# A nanobody against a Meloidogyne incognita papain-family protein

This site asks a binder to handle two kinds of chemistry at once. A strand edge offers backbone hydrogen bonds beside a hydrophobic patch, while the neighbouring loops present an aspartate, lysines and exposed peptide groups. The target is a peptidase C1A papain C-terminal domain-containing protein from Meloidogyne incognita, and its sequence here may be a single domain.

Target sequence: MALTSVGTLGGEANIKSQLENGPVSAAFVVYEDFNAYTDGVYRHVTGKVKGGHAVVIVGYGTATCNGEKVPFWIIRNSWGPKWGKGGFFYIRRGKDECNIETRGIAYATPKI

Starting nanobody: QVQLVETGGGLVQAGGSLRLSCAASGNNFSTYSMGWYRQAPGKQRELVAAIMRSGEMLYADSVQGRFTISRDNAKNAVYLQMNSLTPEDTAVYFCNAERRSSILSSPYEDYWGQGTQVTVSS

Co-folded model of the target and the binder:
């Protein structure tokens, strides 16, 4: 049985690498305009800070809209499967959107 | 209230292609976001591709460039063209329809098909 430790290094590239080993805990800053999000890739545009929120990054992908590619993270919330999009939502990747790539990043790593 | 039926699965050799179709019943198909998800044995269901009612298309990294999602609102159908298949694409593929007014505070409609098996042999 390998022992597990905790890594906390953030940033898009490291998070992508760590997702090969399992989900990554994170947090993001919740703004007022998050309440109006319905689908697609979330990006903060308007409104004030409502608070911080802990989530889990489980994957990533790329959206295409009108020929534009928009990288995103796939996020699982901890409020059950009826919240959000079956317990999930999508948020912009690569721009530290709402501090999703730097706030509260944590993941398990095997010790050698 | 919405029923979804997937077709087009089967056995294919690595490098091959398949086209999945999902027929939706019910009214107001164009107001739903549609998607394809997959589940391999012992794994959690994961996003493959989604197409929003706005036309925005989302792809998981593992399928970007190989799979194409599309929808036909007149026929109440959504499609997944799968090219360059590998054994890692083997899974049950599910069609999904969802609708909501807000991610945080509205009635959430979430419908799933029964799934269609895709098996990619090496």
């Amino acid at each position: 049985m390998a022992l597990t430790s905790v890594g906390t290094l953030g940033g898009e590239a490291n998070i992508k690498s760590q997702l090969e080993n399992g989900p990554v805990s994170a947090a993001f800053v919740v703004y007022e305009d998050f309440n109006a999000y319905t689908d697609g890739v979330y990006r903060h545009v308007t409104g004030k800070v409502k608070g911080g929120h802990a989530v889990v990054i489980v994957g990533y992908g790329t959206a295409t809209c009108n020929g534009e590619k928009v990288p995103f993270w796939i996020i699982r919330n901890s409020w059950g499967p009826k919240w959000g999009k079956g317990g999930f939502f999508y948020i912009r990747r690569g721009k530290d959107e709402c501090n999703i790539e730097t706030r509260g990043i944590a993941y398990a790593t095997p010790k050698i | 209230q919405v029923q979804l039926v997937e077709t087009g699965g089967g056995l294919v050799q690595a490098g091959g292609s398949l086209r999945l179709s999902c027929a939706a019943s019910g009214n107001n198909f164009s107001t739903y976001s549609m998607g394809w998800y997959r589940q391999a044995p012992g794994k959690q269901r994961e996003l493959v591709a989604a197409i929003m009612r706005s036309g925005e298309m989302l792809y998981a990294d593992s399928v970007q460039g190989r799979f194409t999602i599309s929808r036909d609102n007149a026929k109440n159908a959504v499609y997944l063209q799968m090219n360059s298949l590998t054994p890692e694409d083997t899974a049950v593929y599910f069609c999904n329809a969802e609708r909501r007014s807000s991610i945080l505070s509205s009635p959430y409609e979430d419908y799933w098909g029964q799934g269609t098996q895709v098996t990619v042999s090496s």

Numbering runs sequentially along each chain and follows no antibody scheme. Every structure and effect on binding comes from a prediction model's assessment of the interface, not from measurement. Each mutant is made from the parent sequence, meaning the best design up to that point.

## CDR3 and the target loops

The first mutant is E98H+L104G. In the starting nanobody, E98 forms a salt bridge with target K85, and L104 rests on target N35 and W83. The mutant is predicted to bind more tightly and becomes the parent sequence. The nanobody shifts, and H98 hydrogen-bonds to the backbone of target T38 and G84 while staying against K85. G104 has no stable contact, and binder R53 loses its salt bridge to target D39. The new hydrogen bonds may outweigh such losses, though neither substitution is tested alone here.

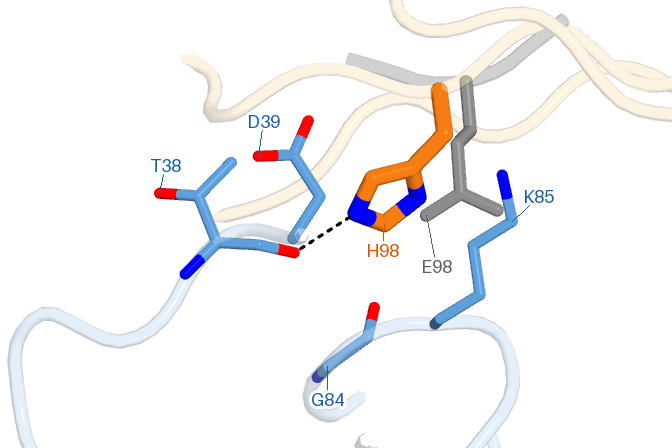
E98H near target T38, D39, G84 and K85, with the old side chain gray, the new one orange and target residues blue. Only one of the repeated predictions is pictured each time, with dashes for its possible hydrogen bonds; the description keeps to bonds found in a majority of the models.

P107R replaces a proline that has no lasting contact with the target. Computed binding goes up, and the substitution is kept. R107 finds no partner either, but binder R100 gains a hydrogen bond to the backbone of target A36. Removing the proline may let the loop settle differently.

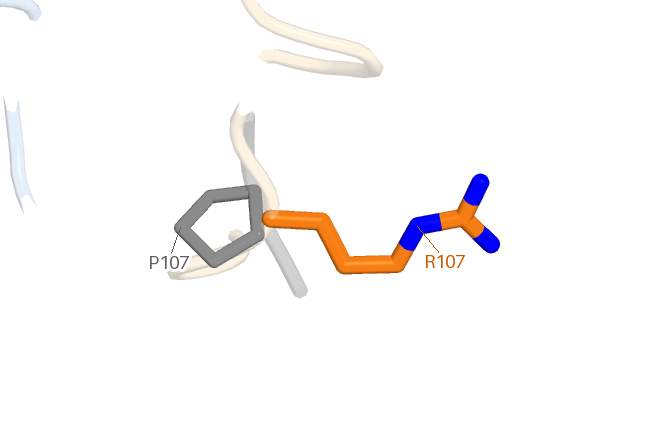
P107R, with no target residue close enough to draw.

## The hydrophobic patch and the CDR2 strand

L58N+Y59R+Y108F changes both halves of the interface. L58 sits against target V41, A63, F72 and Y90, and Y59 pairs backbone to backbone with target T62. Y108 lies on target W83 and G84 and hydrogen-bonds to the backbone of target Y37. Predicted affinity is far lower, and the model cannot place the nanobody reliably. A polar asparagine on the hydrophobic patch is one plausible cause.

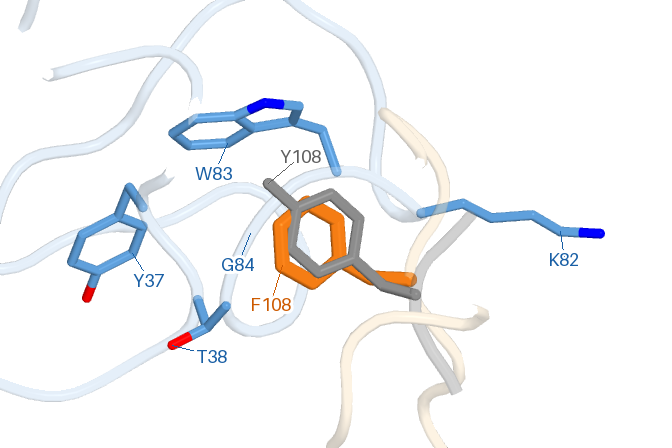
Y108F beside target Y37, T38, K82, W83 and G84.

L58R changes only the leucine on that patch. This mutant is predicted to bind much more weakly, with no dependable binding geometry. Arginine probably fits poorly because it brings a long, charged side chain onto a largely nonpolar surface.

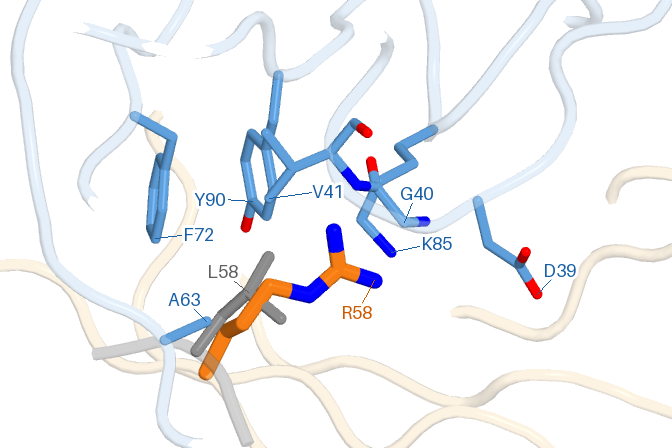
L58R among target D39, G40, V41, A63, F72, K85 and Y90.

## Around target D39, W83 and K85

In M52F+H98E, the original methionine touches target D39 and G40, while the histidine contacts target D39 and K85 and bonds to the T38 backbone. Computed binding drops sharply, leaving no convincing complex. Glutamate may be unwelcome beside D39, or phenylalanine may crowd the loop.

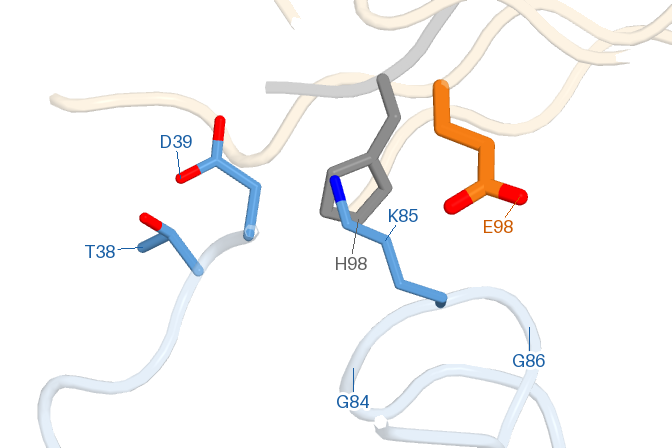
H98E with target T38, D39, G84, K85 and G86.

Y108H exchanges the tyrosine that meets target Y37, W83 and G84 for a smaller ring. It is predicted to diminish binding. H108 keeps W83 and G84 and adds target T38 and K82, but the bond to the target Y37 backbone disappears, as does the one from binder H98 to the T38 backbone. With gains alongside losses, the contacts do not clearly explain the result.

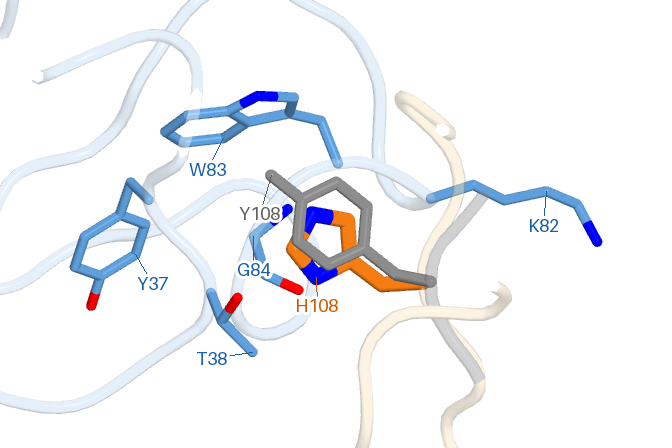
Y108H next to target Y37, T38, K82, W83 and G84.

M57E+H98E+R99V alters a methionine whose backbone pairs with target T64, the histidine between target D39 and K85, and an arginine with no regular partner. Predicted affinity falls steeply, and the nanobody's placement becomes uncertain. All three substitutions make the binder more negative, which may be costly near D39.

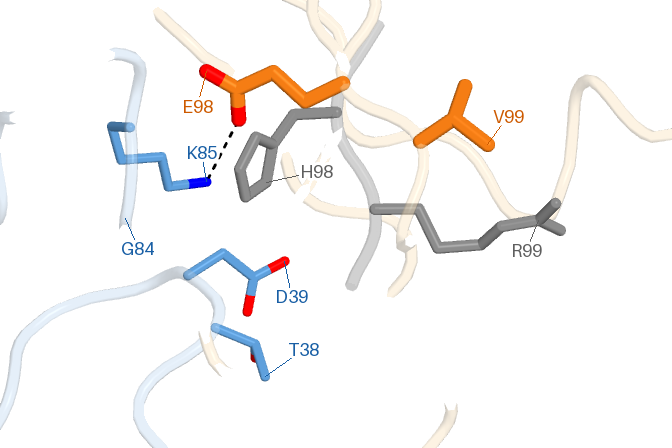
H98E and R99V with target T38, D39, G84 and K85.

Y108R again replaces the tyrosine lying on target W83 and G84. Much weaker binding is predicted. Arginine retains the bond to the target Y37 backbone but leans on target T38 instead, and binder R100 loses its bonds to the backbone of target N35 and Y37. The tyrosine ring may help hold this part of CDR3 in place.

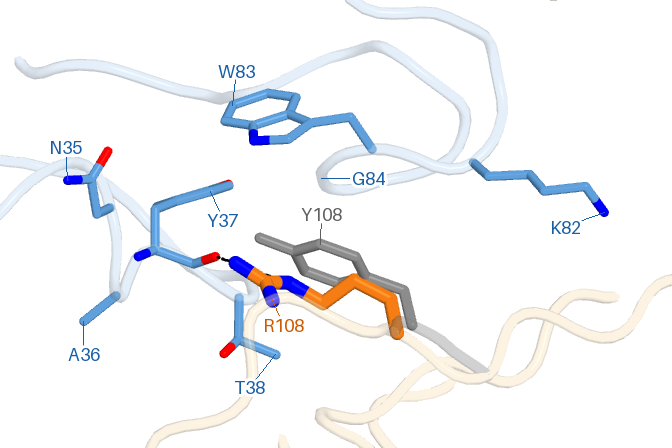
Y108R with target N35, A36, Y37, T38, K82, W83 and G84.

E56M+H98D+Y108R combines that substitution with changes to E56, which touches target A63 and C65, and to H98, beside target D39 and K85. Computed binding goes far down. M56 keeps the same neighbours, D98 forms a salt bridge with K85, and R108 moves against target K82 and K85. Binder N96 loses its bond to K85, and L58 loses target V41. Given its effect alone, Y108R could account for much of the decline.

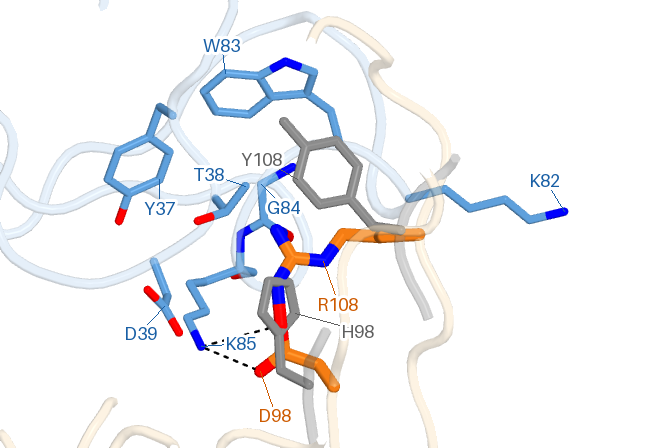
Y108R and H98D near target Y37, T38, D39, K82, W83, G84 and K85.

## The strand edge and target T38

G55N+M57Q+R100H involves two residues at target T64: G55 grazes it, and M57 pairs with its backbone. R100 rests on target A36 and T38 and bonds to the backbone of target N35, A36 and Y37. The combination is predicted to boost binding, and all three substitutions enter the parent sequence.

The T64 contacts are unchanged, and H100 keeps only T38. Binder H98 now hydrogen-bonds to target D39 and the G84 backbone, while Y108 gives up target Y37 and reaches target K82. A shorter residue at 100 may let its neighbours rearrange, but the credit cannot be divided.

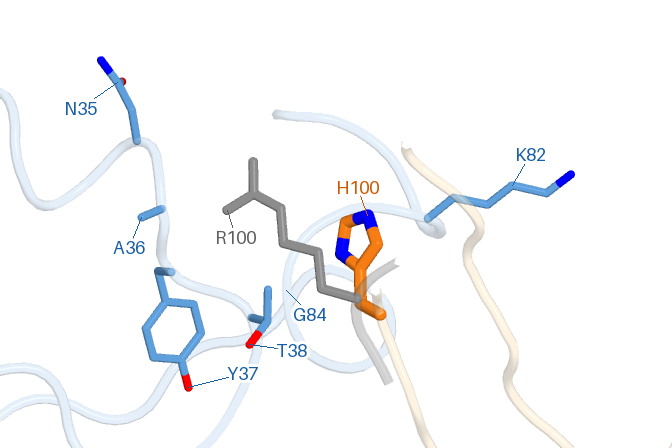
R100H alongside target N35, A36, Y37, T38, K82 and G84.

L58Y+Y59D replaces the leucine on the hydrophobic patch and the tyrosine paired with target T62. Predicted affinity is much lower, and no trustworthy pose emerges. Tyrosine may be too bulky at 58, and aspartate tends to form strands poorly.

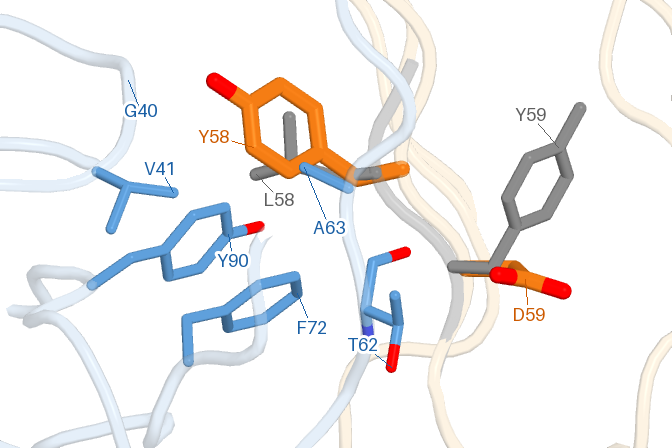
L58Y and Y59D with target G40, V41, T62, A63, F72 and Y90.

S33G+E56Q+Y108I spans all three CDRs. S33 only brushes target D39, E56 lies against target A63 and C65, and Y108 touches target K82 and bonds to the G86 backbone. The mutant is predicted to bind far more weakly. Its modelled complex is too uncertain for contacts to explain why, although losing the tyrosine is a reasonable suspect.

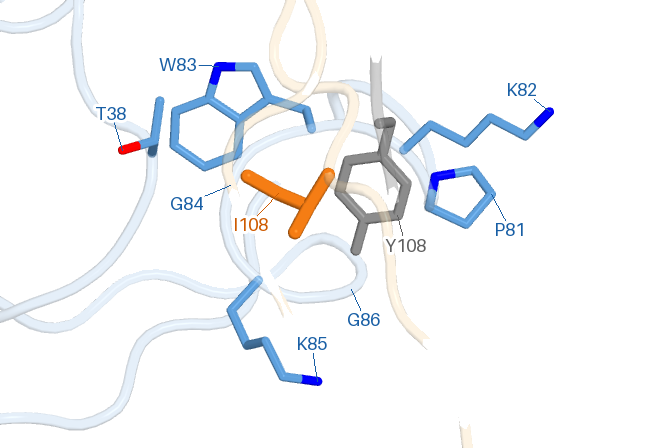
Y108I, laid onto the parent's pose, with target T38, P81, K82, W83, G84, K85 and G86.

## The K85 loop and the adjoining strands

In H98D+H100R+R107G, the outgoing H98 bonds to target D39 and G84, H100 touches target T38, and R107 has no fixed partner. Computed binding goes down. D98 forms a salt bridge with target K85, R100 bonds to the backbone of target K82 and G84, and G107 stays unengaged. Binder Y37 loses target K85 and Y90, however, and L58 loses target V41. The new polar contacts apparently do not repay what is lost.

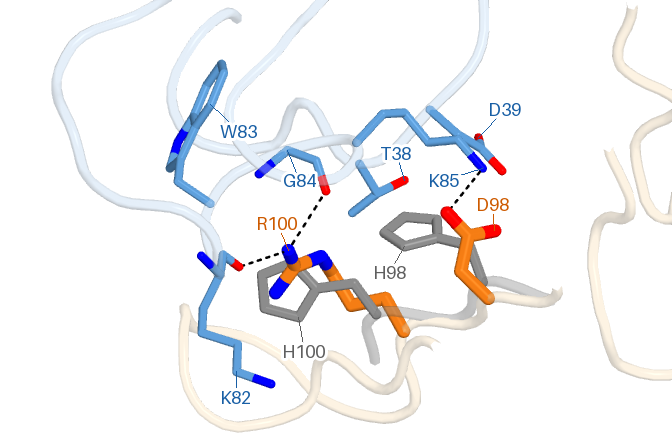
H100R and H98D beside target T38, D39, K82, W83, G84 and K85.

N55T+H98I+Y108S changes the asparagine skimming target T64, the histidine bonded to target D39 and G84, and the tyrosine at target K82 and G86. A large loss of affinity is predicted. The nanobody repositions, with I98 against G86 and neither T55 nor S108 holding a contact. Isoleucine lacks histidine's side-chain hydrogen bonds, which may contribute to the move.

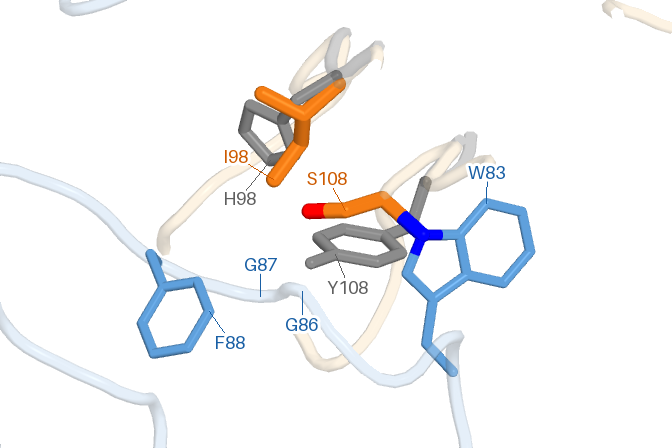
Y108S and H98I, with the parent laid onto the new pose, near target W83, G86, G87 and F88.

E56Y+L58F+N96D affects the contact with target A63 and C65, the leucine on the patch, and a hydrogen bond to target K85, respectively. It is predicted to diminish binding greatly, and the model settles on no clear arrangement. Two added rings may overcrowd the strands around A63.

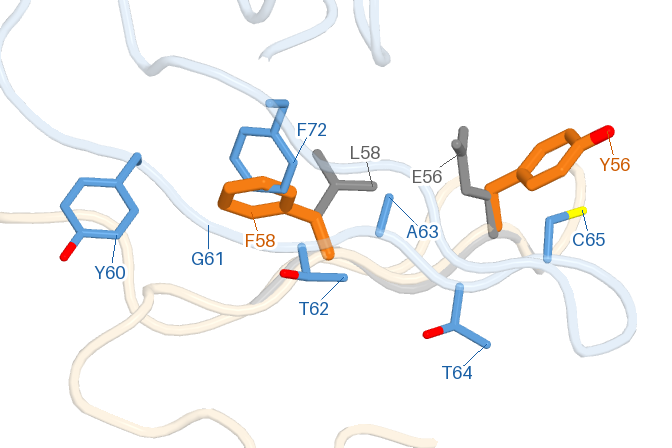
L58F and E56Y, laid onto the parent's pose, with target Y60, G61, T62, A63, T64, C65 and F72.

H98G removes the side chain that meets target D39, G84 and K85. Computed binding falls a long way. G98 makes no stable contact, the pose changes, and even binder D61 loses a hydrogen bond to target Y60. This single substitution suggests that histidine helps orient the whole nanobody by bridging the two target loops.

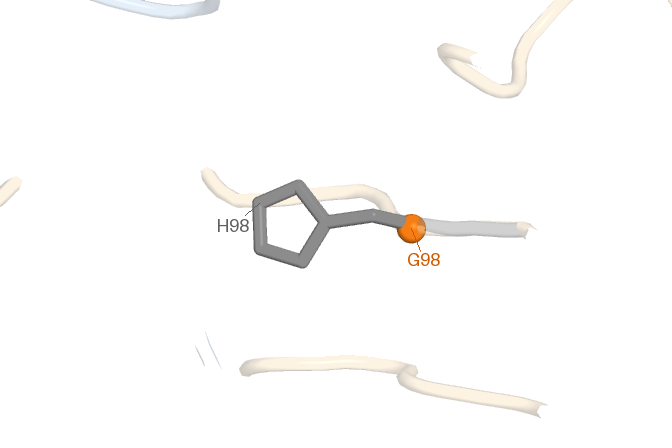
H98G, with the parent laid onto the new pose and no target residue close enough to draw.

Y59M+Y108T replaces the tyrosine paired with target T62 and the one at target K82 and G86. Predicted affinity is far lower. M59 preserves the backbone pairing, and T108 touches target T38 and bonds to the K82 and G84 backbone, but binder H98 loses its bond to target D39. That loss, or the absence of either ring, could be responsible.

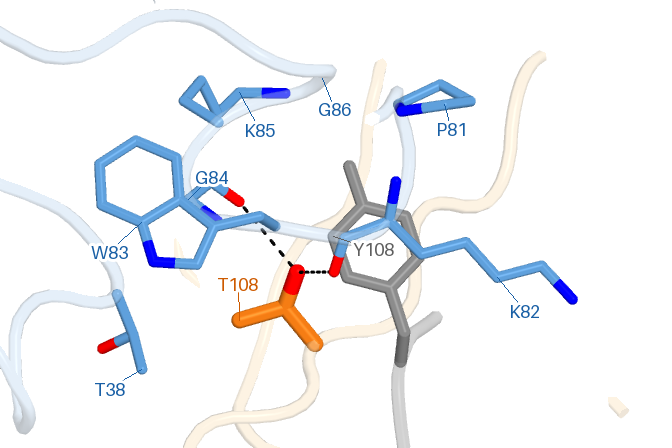
Y108T among target T38, P81, K82, W83, G84, K85 and G86.

L58F+Y108F puts phenylalanine in place of both the leucine on the patch and the tyrosine bonded to target G86. This mutant is predicted to bind much more weakly and has no well-defined pose. Every mutant that alters L58 behaves this way, which points to a poor fit there, though the missing hydroxyl at 108 may also matter.

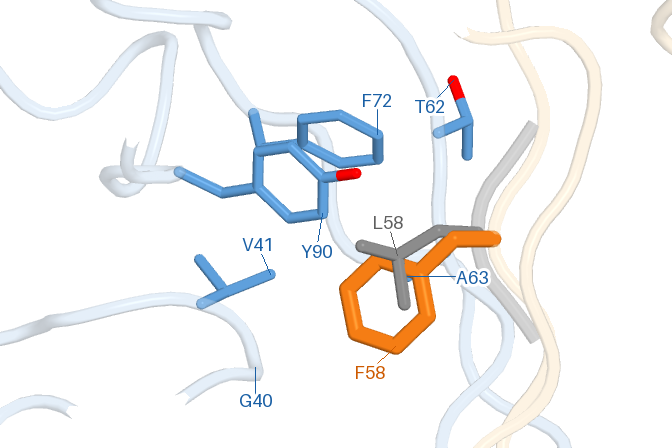
L58F against target G40, V41, T62, A63, F72 and Y90.

## The whole interface

The best design is G55N+M57Q+E98H+R100H+L104G+P107R. It is predicted to bind far more tightly than the starting nanobody, and its interface is modelled with confidence.

Final sequence: QVQLVETGGGLVQAGGSLRLSCAASGNNFSTYSMGWYRQAPGKQRELVAAIMRSNEQLYADSVQGRFTISRDNAKNAVYLQMNSLTPEDTAVYFCNAHRHSSIGSSRYEDYWGQGTQVTVSS

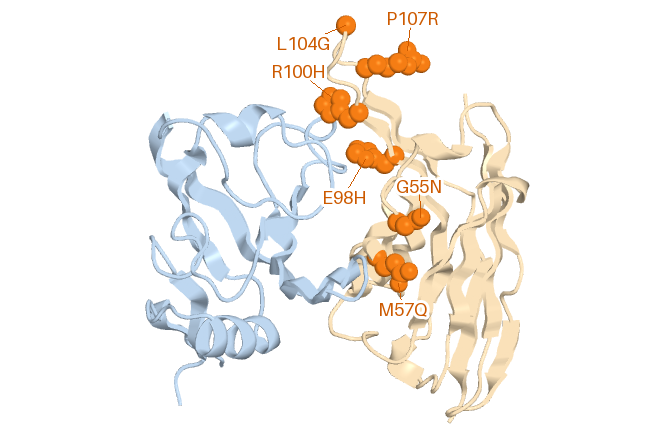
The final complex, with the target pale blue, the binder pale orange and side chains that differ from the start as orange spheres.

On the strand side, the predictions favor backbone pairing from binder positions 57, 59 and 61 to target T64, T62 and Y60. Binder L47 and L58 cover the hydrophobic patch around target F72 and Y90, and binder Y37 hydrogen-bonds to Y90. Position 58 appears to need a medium-sized aliphatic side chain.

On the loop side, they favor histidine at 98, bridging target D39 and G84, and tyrosine at 108, with its ring against the K85 loop. Binder Y37, N96 and D110 meet target K85 through packing, a hydrogen bond and a salt bridge. Arginine is preferred to proline at 107, apparently for indirect reasons.

The predictions argue against polar, charged or aromatic residues at 58, against acidic residues, isoleucine or glycine at 98, and against replacing Y108. These warnings are firmest for L58R, H98G, Y108H and Y108R, each tested alone, while the rest draw on combined substitutions.